The target is a TY-Chap central domain-containing protein from Propionibacteriales, possibly just one domain of it.

Target sequence: MNKQAEWLTAYVEKCMKEGWGGSMEAPNCFGDIVSFRSGTTECTVRAEDDWPMMVRVMATAVQDARLSLKLLREINEINSSSRVANVWWNDGSVVVECSLFAEAVDGSSLSSACWHVSQVANDIGIGFAAMYDGSTPYAPYTSDSEEAA

Starting minibinder: MSSRLRFYRRFNRVLQLLMRNGVTEEELKEYFEDADIDEVEEYVDEVLSAIENPESFERILRAVRRSVERRR

Co-folded model of the target and the binder:
């Protein structure tokens, strides 16, 4: 990993830790990946060591979902009106993603991307799991970890 | 926000409400798997309009459990 990618990774970690305040558990950091739970979803943020340099924000909404034309039609419907995040299915996972150019990343833009990606993933995860025979990464609960609308 | 995402957000609220009242994730799959979106949307509207009336909501819960039992 070059020095620019190392700097970006460290900057992302800083933004993530400062942006989540005292009411959230610290994100888990594994190498160049920062991960955290949002509702029923597993979310990750990663600085890419490639050109152009990007920070990818991803949330897994559903695991082990069966592929069907009905599922793909719903994904297409969501994507056709999405302004920030993309949804896709691959190998059983339904994932929501937003990528930022490294030059655009700061505490505000990263926080916004994380919020939008996780919000979409939480909006669709339980319903998709029920309708398309999948499961959410985390079980739904009634505690104070619910994301505000 | 798109109308499709608004539907899924409302659907999510209904599903969480059902789970808080004892419906399991397995039961939700049995009830909703491969369901027609238009029919689910009508169901979601019915449930959300009924949540302010405990007697109406209790009837909805019994119907879900009865339907799941019949499929088993």

All structures and binding changes here come from computer prediction, not from laboratory measurement.

Q: Real talk, is L5D+V40Y predicted to be bad news for binding?

A: Yes, binding suffers badly, and the starting design remains the template, our best design so far. Binder L5, in helix 1, rests against target I78 and V120, while V40 in helix 3 grazes target M131. The variant has no reliable pose. Putting a charge against greasy side chains is a likely cause, though the bulky tyrosine may contribute.

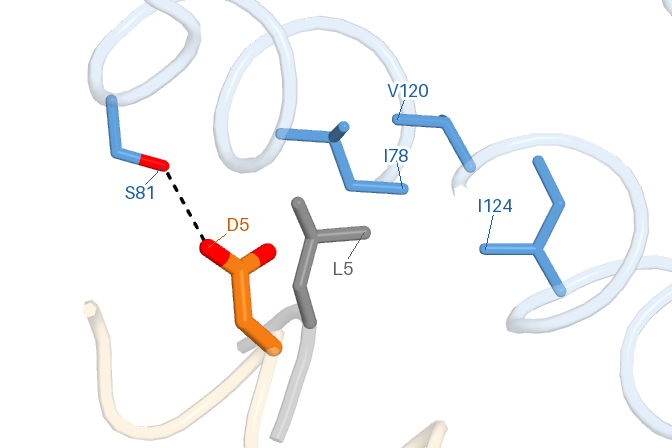
L5D beside target I78, S81, V120 and I124, with the old side chain gray, the new one orange and target residues blue. Dashes in these pictures mark polar contacts in a single prediction; only those that persist from model to model count as bonds in the text.

Q: Is L15R+E33F predicted to bind more strongly or more weakly than the template?

A: Neither, so the template stays. In helix 1, R15 keeps leucine's contact with target I126 and adds P140. In a loop, F33 removes a negative charge near target D133 and reaches Y132. Other helix 1 contacts come and go, so gains and losses may cancel.

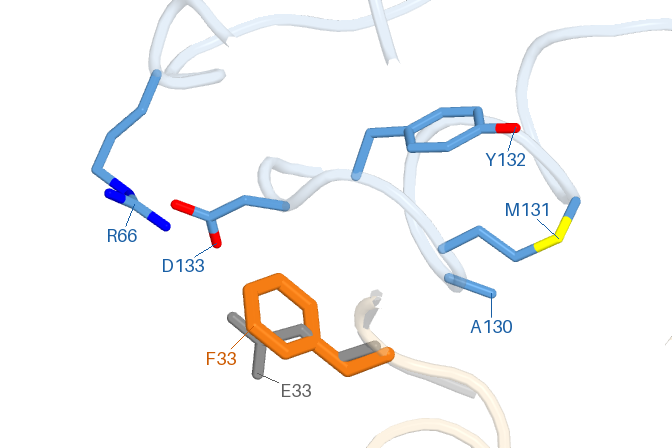
E33F with target R66, A130, M131, Y132 and D133.

Q: Would you kindly tell me whether F32M+D34Q+D36W is a predicted improvement?

A: No, it is a large setback. F32 in helix 2 and D36 in the following loop only brush the target, but the backbone of D34 hydrogen-bonds to target K70 and M131. Reshaping this stretch might disturb those bonds, but with no dependable pose the cause is uncertain.

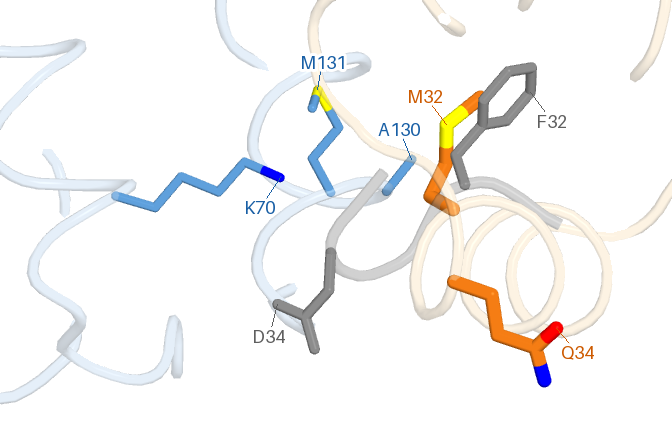
D34Q and F32M, laid onto the template's pose, with target K70, A130 and M131.

Q: Does F11L+I37W spell trouble for predicted binding?

A: Yes, serious trouble. F11 in helix 1 and I37 in helix 3 both lean on target M131. Their replacements keep contact with target G127 and E74, respectively, but both lose M131, and the D34 bond to target K70 goes too. The hydrophobic cover around M131 probably depends on side chain shape.

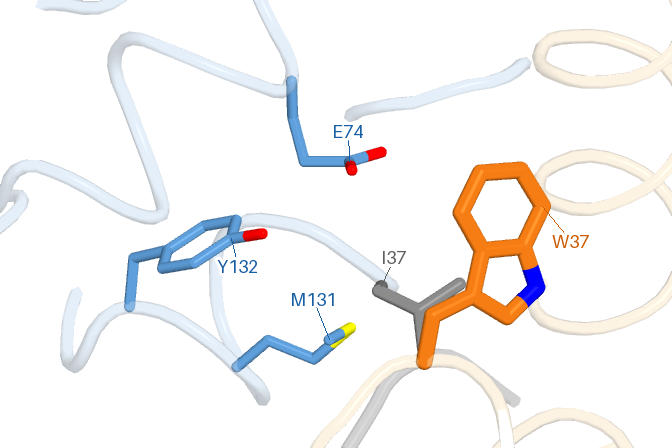
I37W with target E74, M131 and Y132.

Q: Is Y8W+R20A a stronger or weaker binder in the prediction?

A: Stronger, and it becomes the template. Both sites lie in helix 1. Y8 hydrogen-bonds to target E74 and sits against I124 and F128. W8 keeps all this and also reaches target G127, M131 and Y132, while A20 gives up arginine's contact with T142. The broader ring, which still donates a hydrogen bond, plausibly explains the gain, though it is not tested alone.

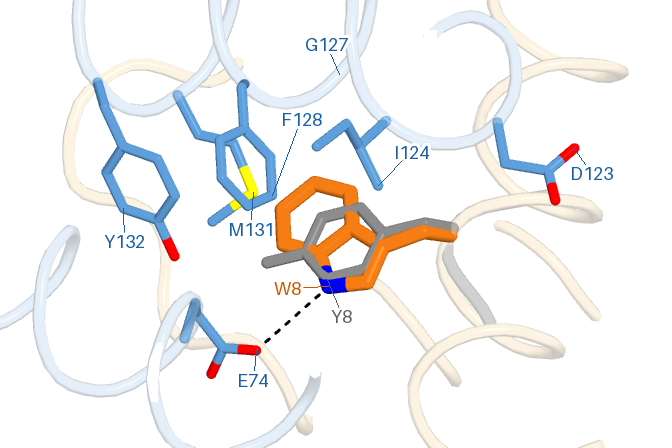
Y8W with target E74, D123, I124, G127, F128, M131 and Y132.

Q: May I ask whether S2P+F32M+V40L is expected to improve on the template?

A: No, it falls behind. Near the binder's N-terminus, P2 loses serine's hydrogen bond to target S81. M32 sits more snugly on target A130 and M131, and L40 still touches M131. However, D34 loses both backbone bonds and E33 loses the salt bridge it makes to target R66 in this template. The added packing may not repay these polar losses.

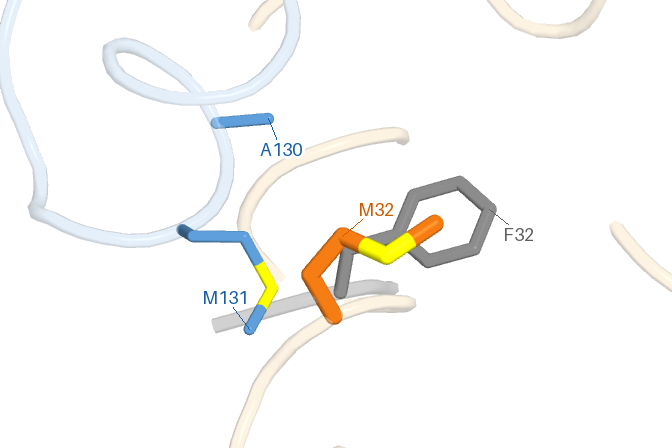
F32M with target A130 and M131.

Q: Frankly, is S2L+F32R bad news for predicted binding?

A: Yes, very bad. R32 gains hydrogen bonds to the backbone of target A130 and M131 and a salt bridge to D133. Yet L2 cannot hydrogen-bond to target S81, and the same E33 and D34 links vanish again. New bonds at one site may come at the expense of its neighbors.

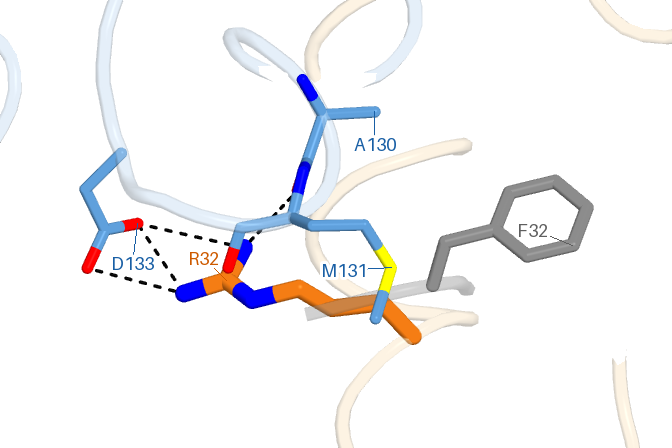
F32R with target A130, M131 and D133.

Q: Should we expect N12M+E25N to bind more tightly or more loosely?

A: About on par, so the template stands. Position 12 in helix 1 only skims target N122, D123 and I126 with either side chain. In helix 2, N25 drops glutamate's faint contacts around target G134. Little is gained or lost at these margins.

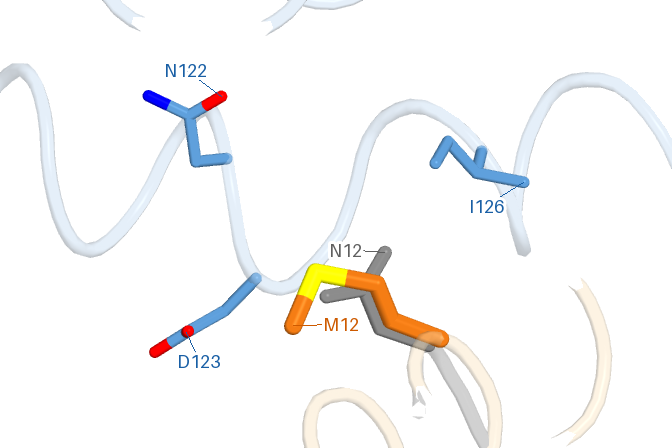
N12M with target N122, D123 and I126.

Q: Would you please say whether Q16R+E52G+V64M is predicted to be an advance?

A: Yes, and all three mutations carry forward. R16 in helix 1 lies against target I126, just as glutamine does. Position 52 in a loop and position 64 in helix 4 have no lasting target contact before or after. The contacts do not explain this gain.

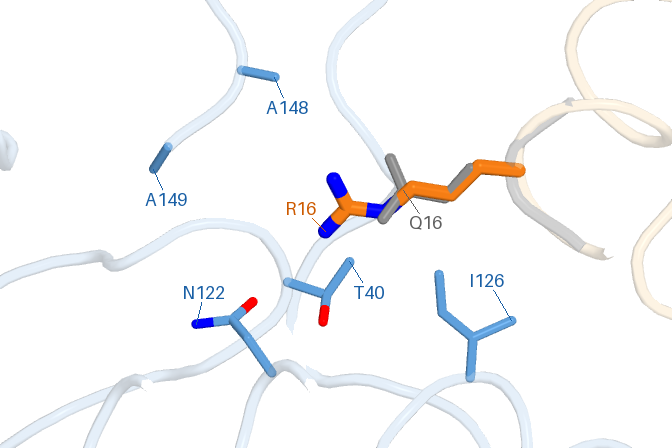
Q16R with target T40, N122, I126, A148 and A149.

Q: Honestly, is L15Y+F32M predicted to hurt binding?

A: Yes, binding suffers. Y15 adds target P140 to leucine's contact with I126, while M32 merely grazes A130. Although F11 and N12 find new contacts, F11 loses target M131, R16 loses I126 and M19 loses P140. The larger ring may displace its helix 1 neighbors, though F32M could share the blame.

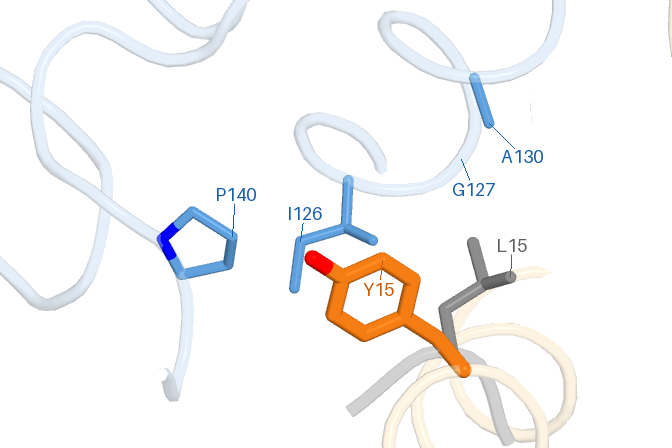
L15Y with target I126, G127, A130 and P140.

Q: Is N12G+E33M modelled as stronger or weaker than the template?

A: Stronger, making it the new template. G12 trims an already faint contact down to target I126 alone. E33 only brushes target A130 and M131 in the outgoing template, whereas M33 settles against D133. An uncharged side chain may suit this acidic neighbor, but E33F brings no gain alongside L15R, so charge removal is no guarantee, and G12 may matter too.

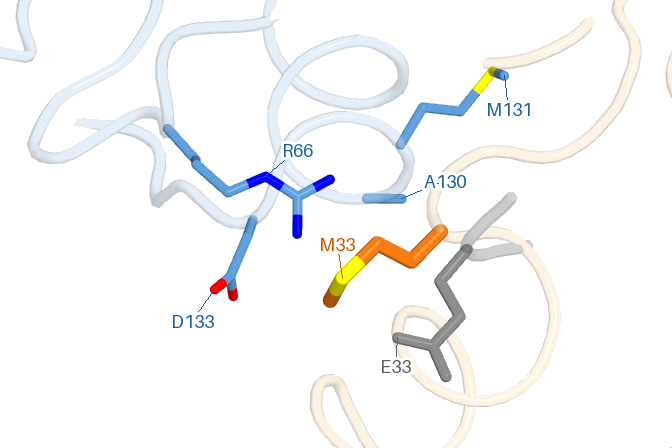
E33M with target R66, A130, M131 and D133.

Q: Could you kindly tell me whether R16M+K29P+D34S is a predicted improvement?

A: No, it loses ground. M16 keeps target I126 and adds P140. In helix 2, though, K29 forms a salt bridge with target D133 and a hydrogen bond to the G134 backbone, and proline loses both while possibly straining the helix. S34 also gives up aspartate's backbone bonds and its salt bridge to target R66, which it makes in this template.

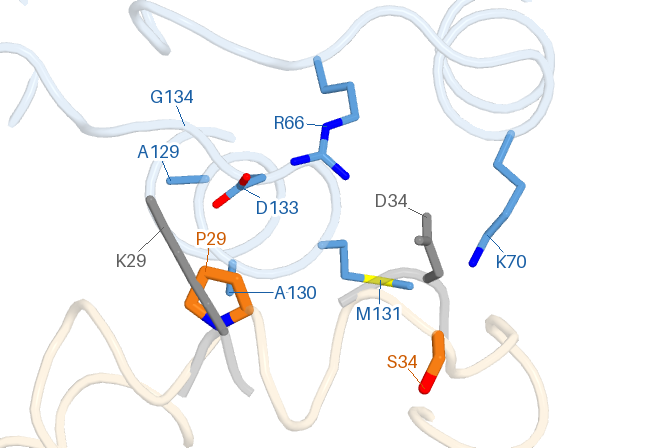
K29P and D34S with target R66, K70, A129, A130, M131, D133 and G134.

Q: Real talk, does L15A+K29M damage predicted binding?

A: Yes, it does. Alanine scarcely reaches target I126, which leucine covers. M29 still touches target D133 but loses A130, the salt bridge and the bond to G134. Methionine approximates lysine's length without its charged tip, so either lost polar bonds or thinner packing could be responsible.

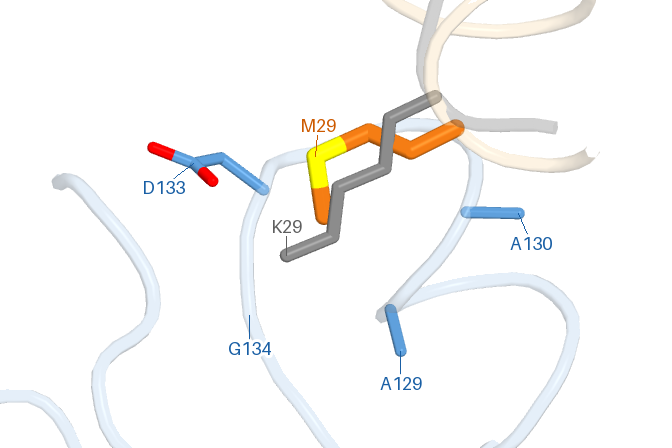
K29M with target A129, A130, D133 and G134.

Q: Does the prediction make L15Y+R16E a stronger or weaker binder?

A: Weaker. Both new residues keep target I126, with Y15 adding A130 and E16 adding Y141. Meanwhile binder K29, though unchanged, loses its packing and its salt bridge to target D133. Tyrosine may again shift the fit, and glutamate may be unwelcome on an acidic target.

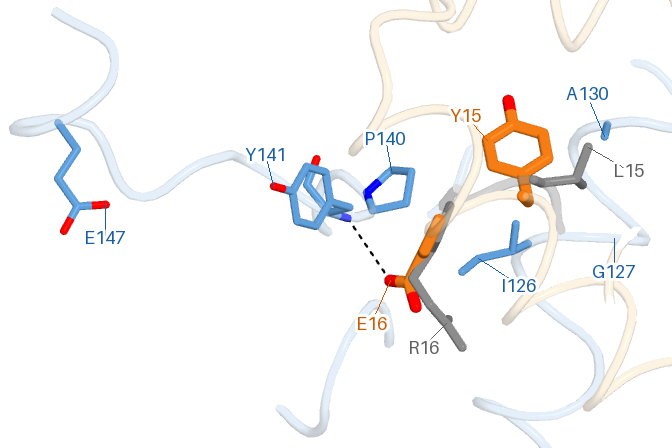
R16E and L15Y with target I126, G127, A130, P140, Y141 and E147.

Q: Might I ask whether M19L+D34E is computed to improve on the template?

A: No, it is roughly equal and is not kept. L19 in helix 1 preserves methionine's hydrophobic contact with target P140. E34 keeps the backbone bond to target K70 but loses the links to R66 and M131, which suggests those are dispensable here.

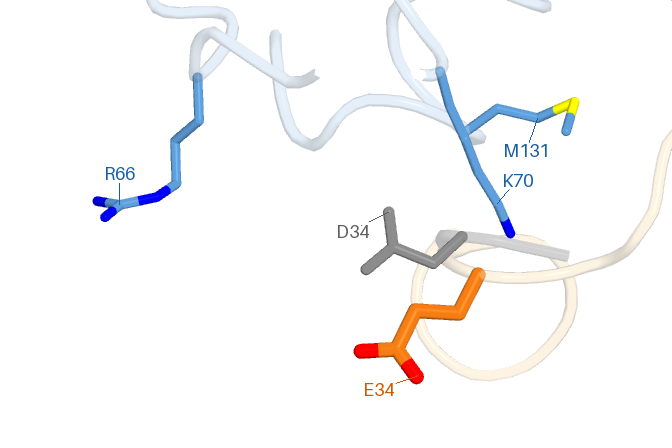
D34E with target R66, K70 and M131.

Q: Straight up, is A20R+D34E bad news for predicted binding?

A: No, it is neutral news, and the template stays. R20 trades alanine's glancing contact with target T142 for one with Y141. E34 makes no lasting contact, binder I37 loses target E74, and M33 gains target M131. That packing may compensate, but the result also cautions against blaming earlier setbacks on the D34 bonds alone.

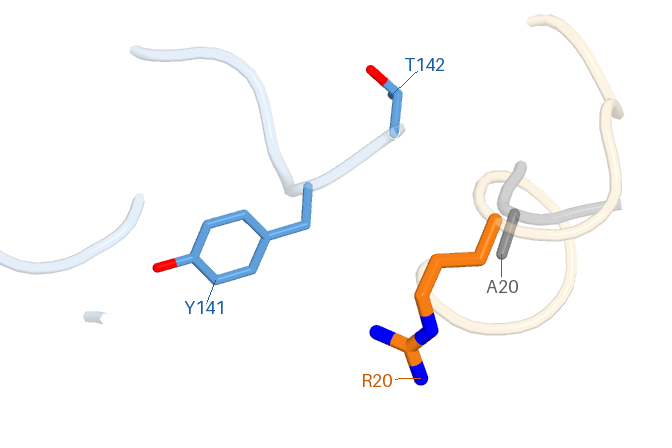
A20R with target Y141 and T142.

The best design overall comes from the N12G+E33M step and carries Y8W+N12G+Q16R+R20A+E33M+E52G+V64M. It is predicted to bind far better than the start, with a confidently modelled interface.

Final sequence: MSSRLRFWRRFGRVLRLLMANGVTEEELKEYFMDADIDEVEEYVDEVLSAIGNPESFERILRAMRRSVERRR

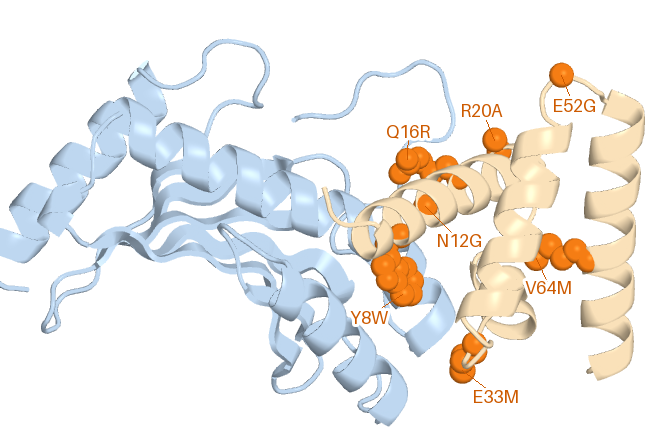
The whole final complex, with the target pale blue, the binder pale orange and side chains that differ from the start as orange spheres.

Against this target, the predictions favor a hydrophobic face on helix 1. At its center is a large aromatic at binder position 8, with tryptophan bonding to target E74 and reaching I124, F128, M131 and Y132. Around it, L5 covers target V120, L15 and R16 meet I126, and methionine or leucine at 19 meets P140. F11, with I37 and V40 from helix 3, surrounds target M131.

The favored designs also set positive charges against the target's acids: R4 with E74 and R9 with D123, neither tested by mutation, and K29 with D133. In the loop, they carry methionine at 33 and an acidic residue at 34, with aspartate linking to target R66, K70 and M131.

Since mutations always come in groups, the warnings are tentative. The predictions disfavor a charge at 5, tyrosine or alanine at 15, replacing S2 or F32, uncovering target M131 and losing the K29 salt bridge. Extra contacts at a mutated site are a poor guide unless the rest of the interface holds.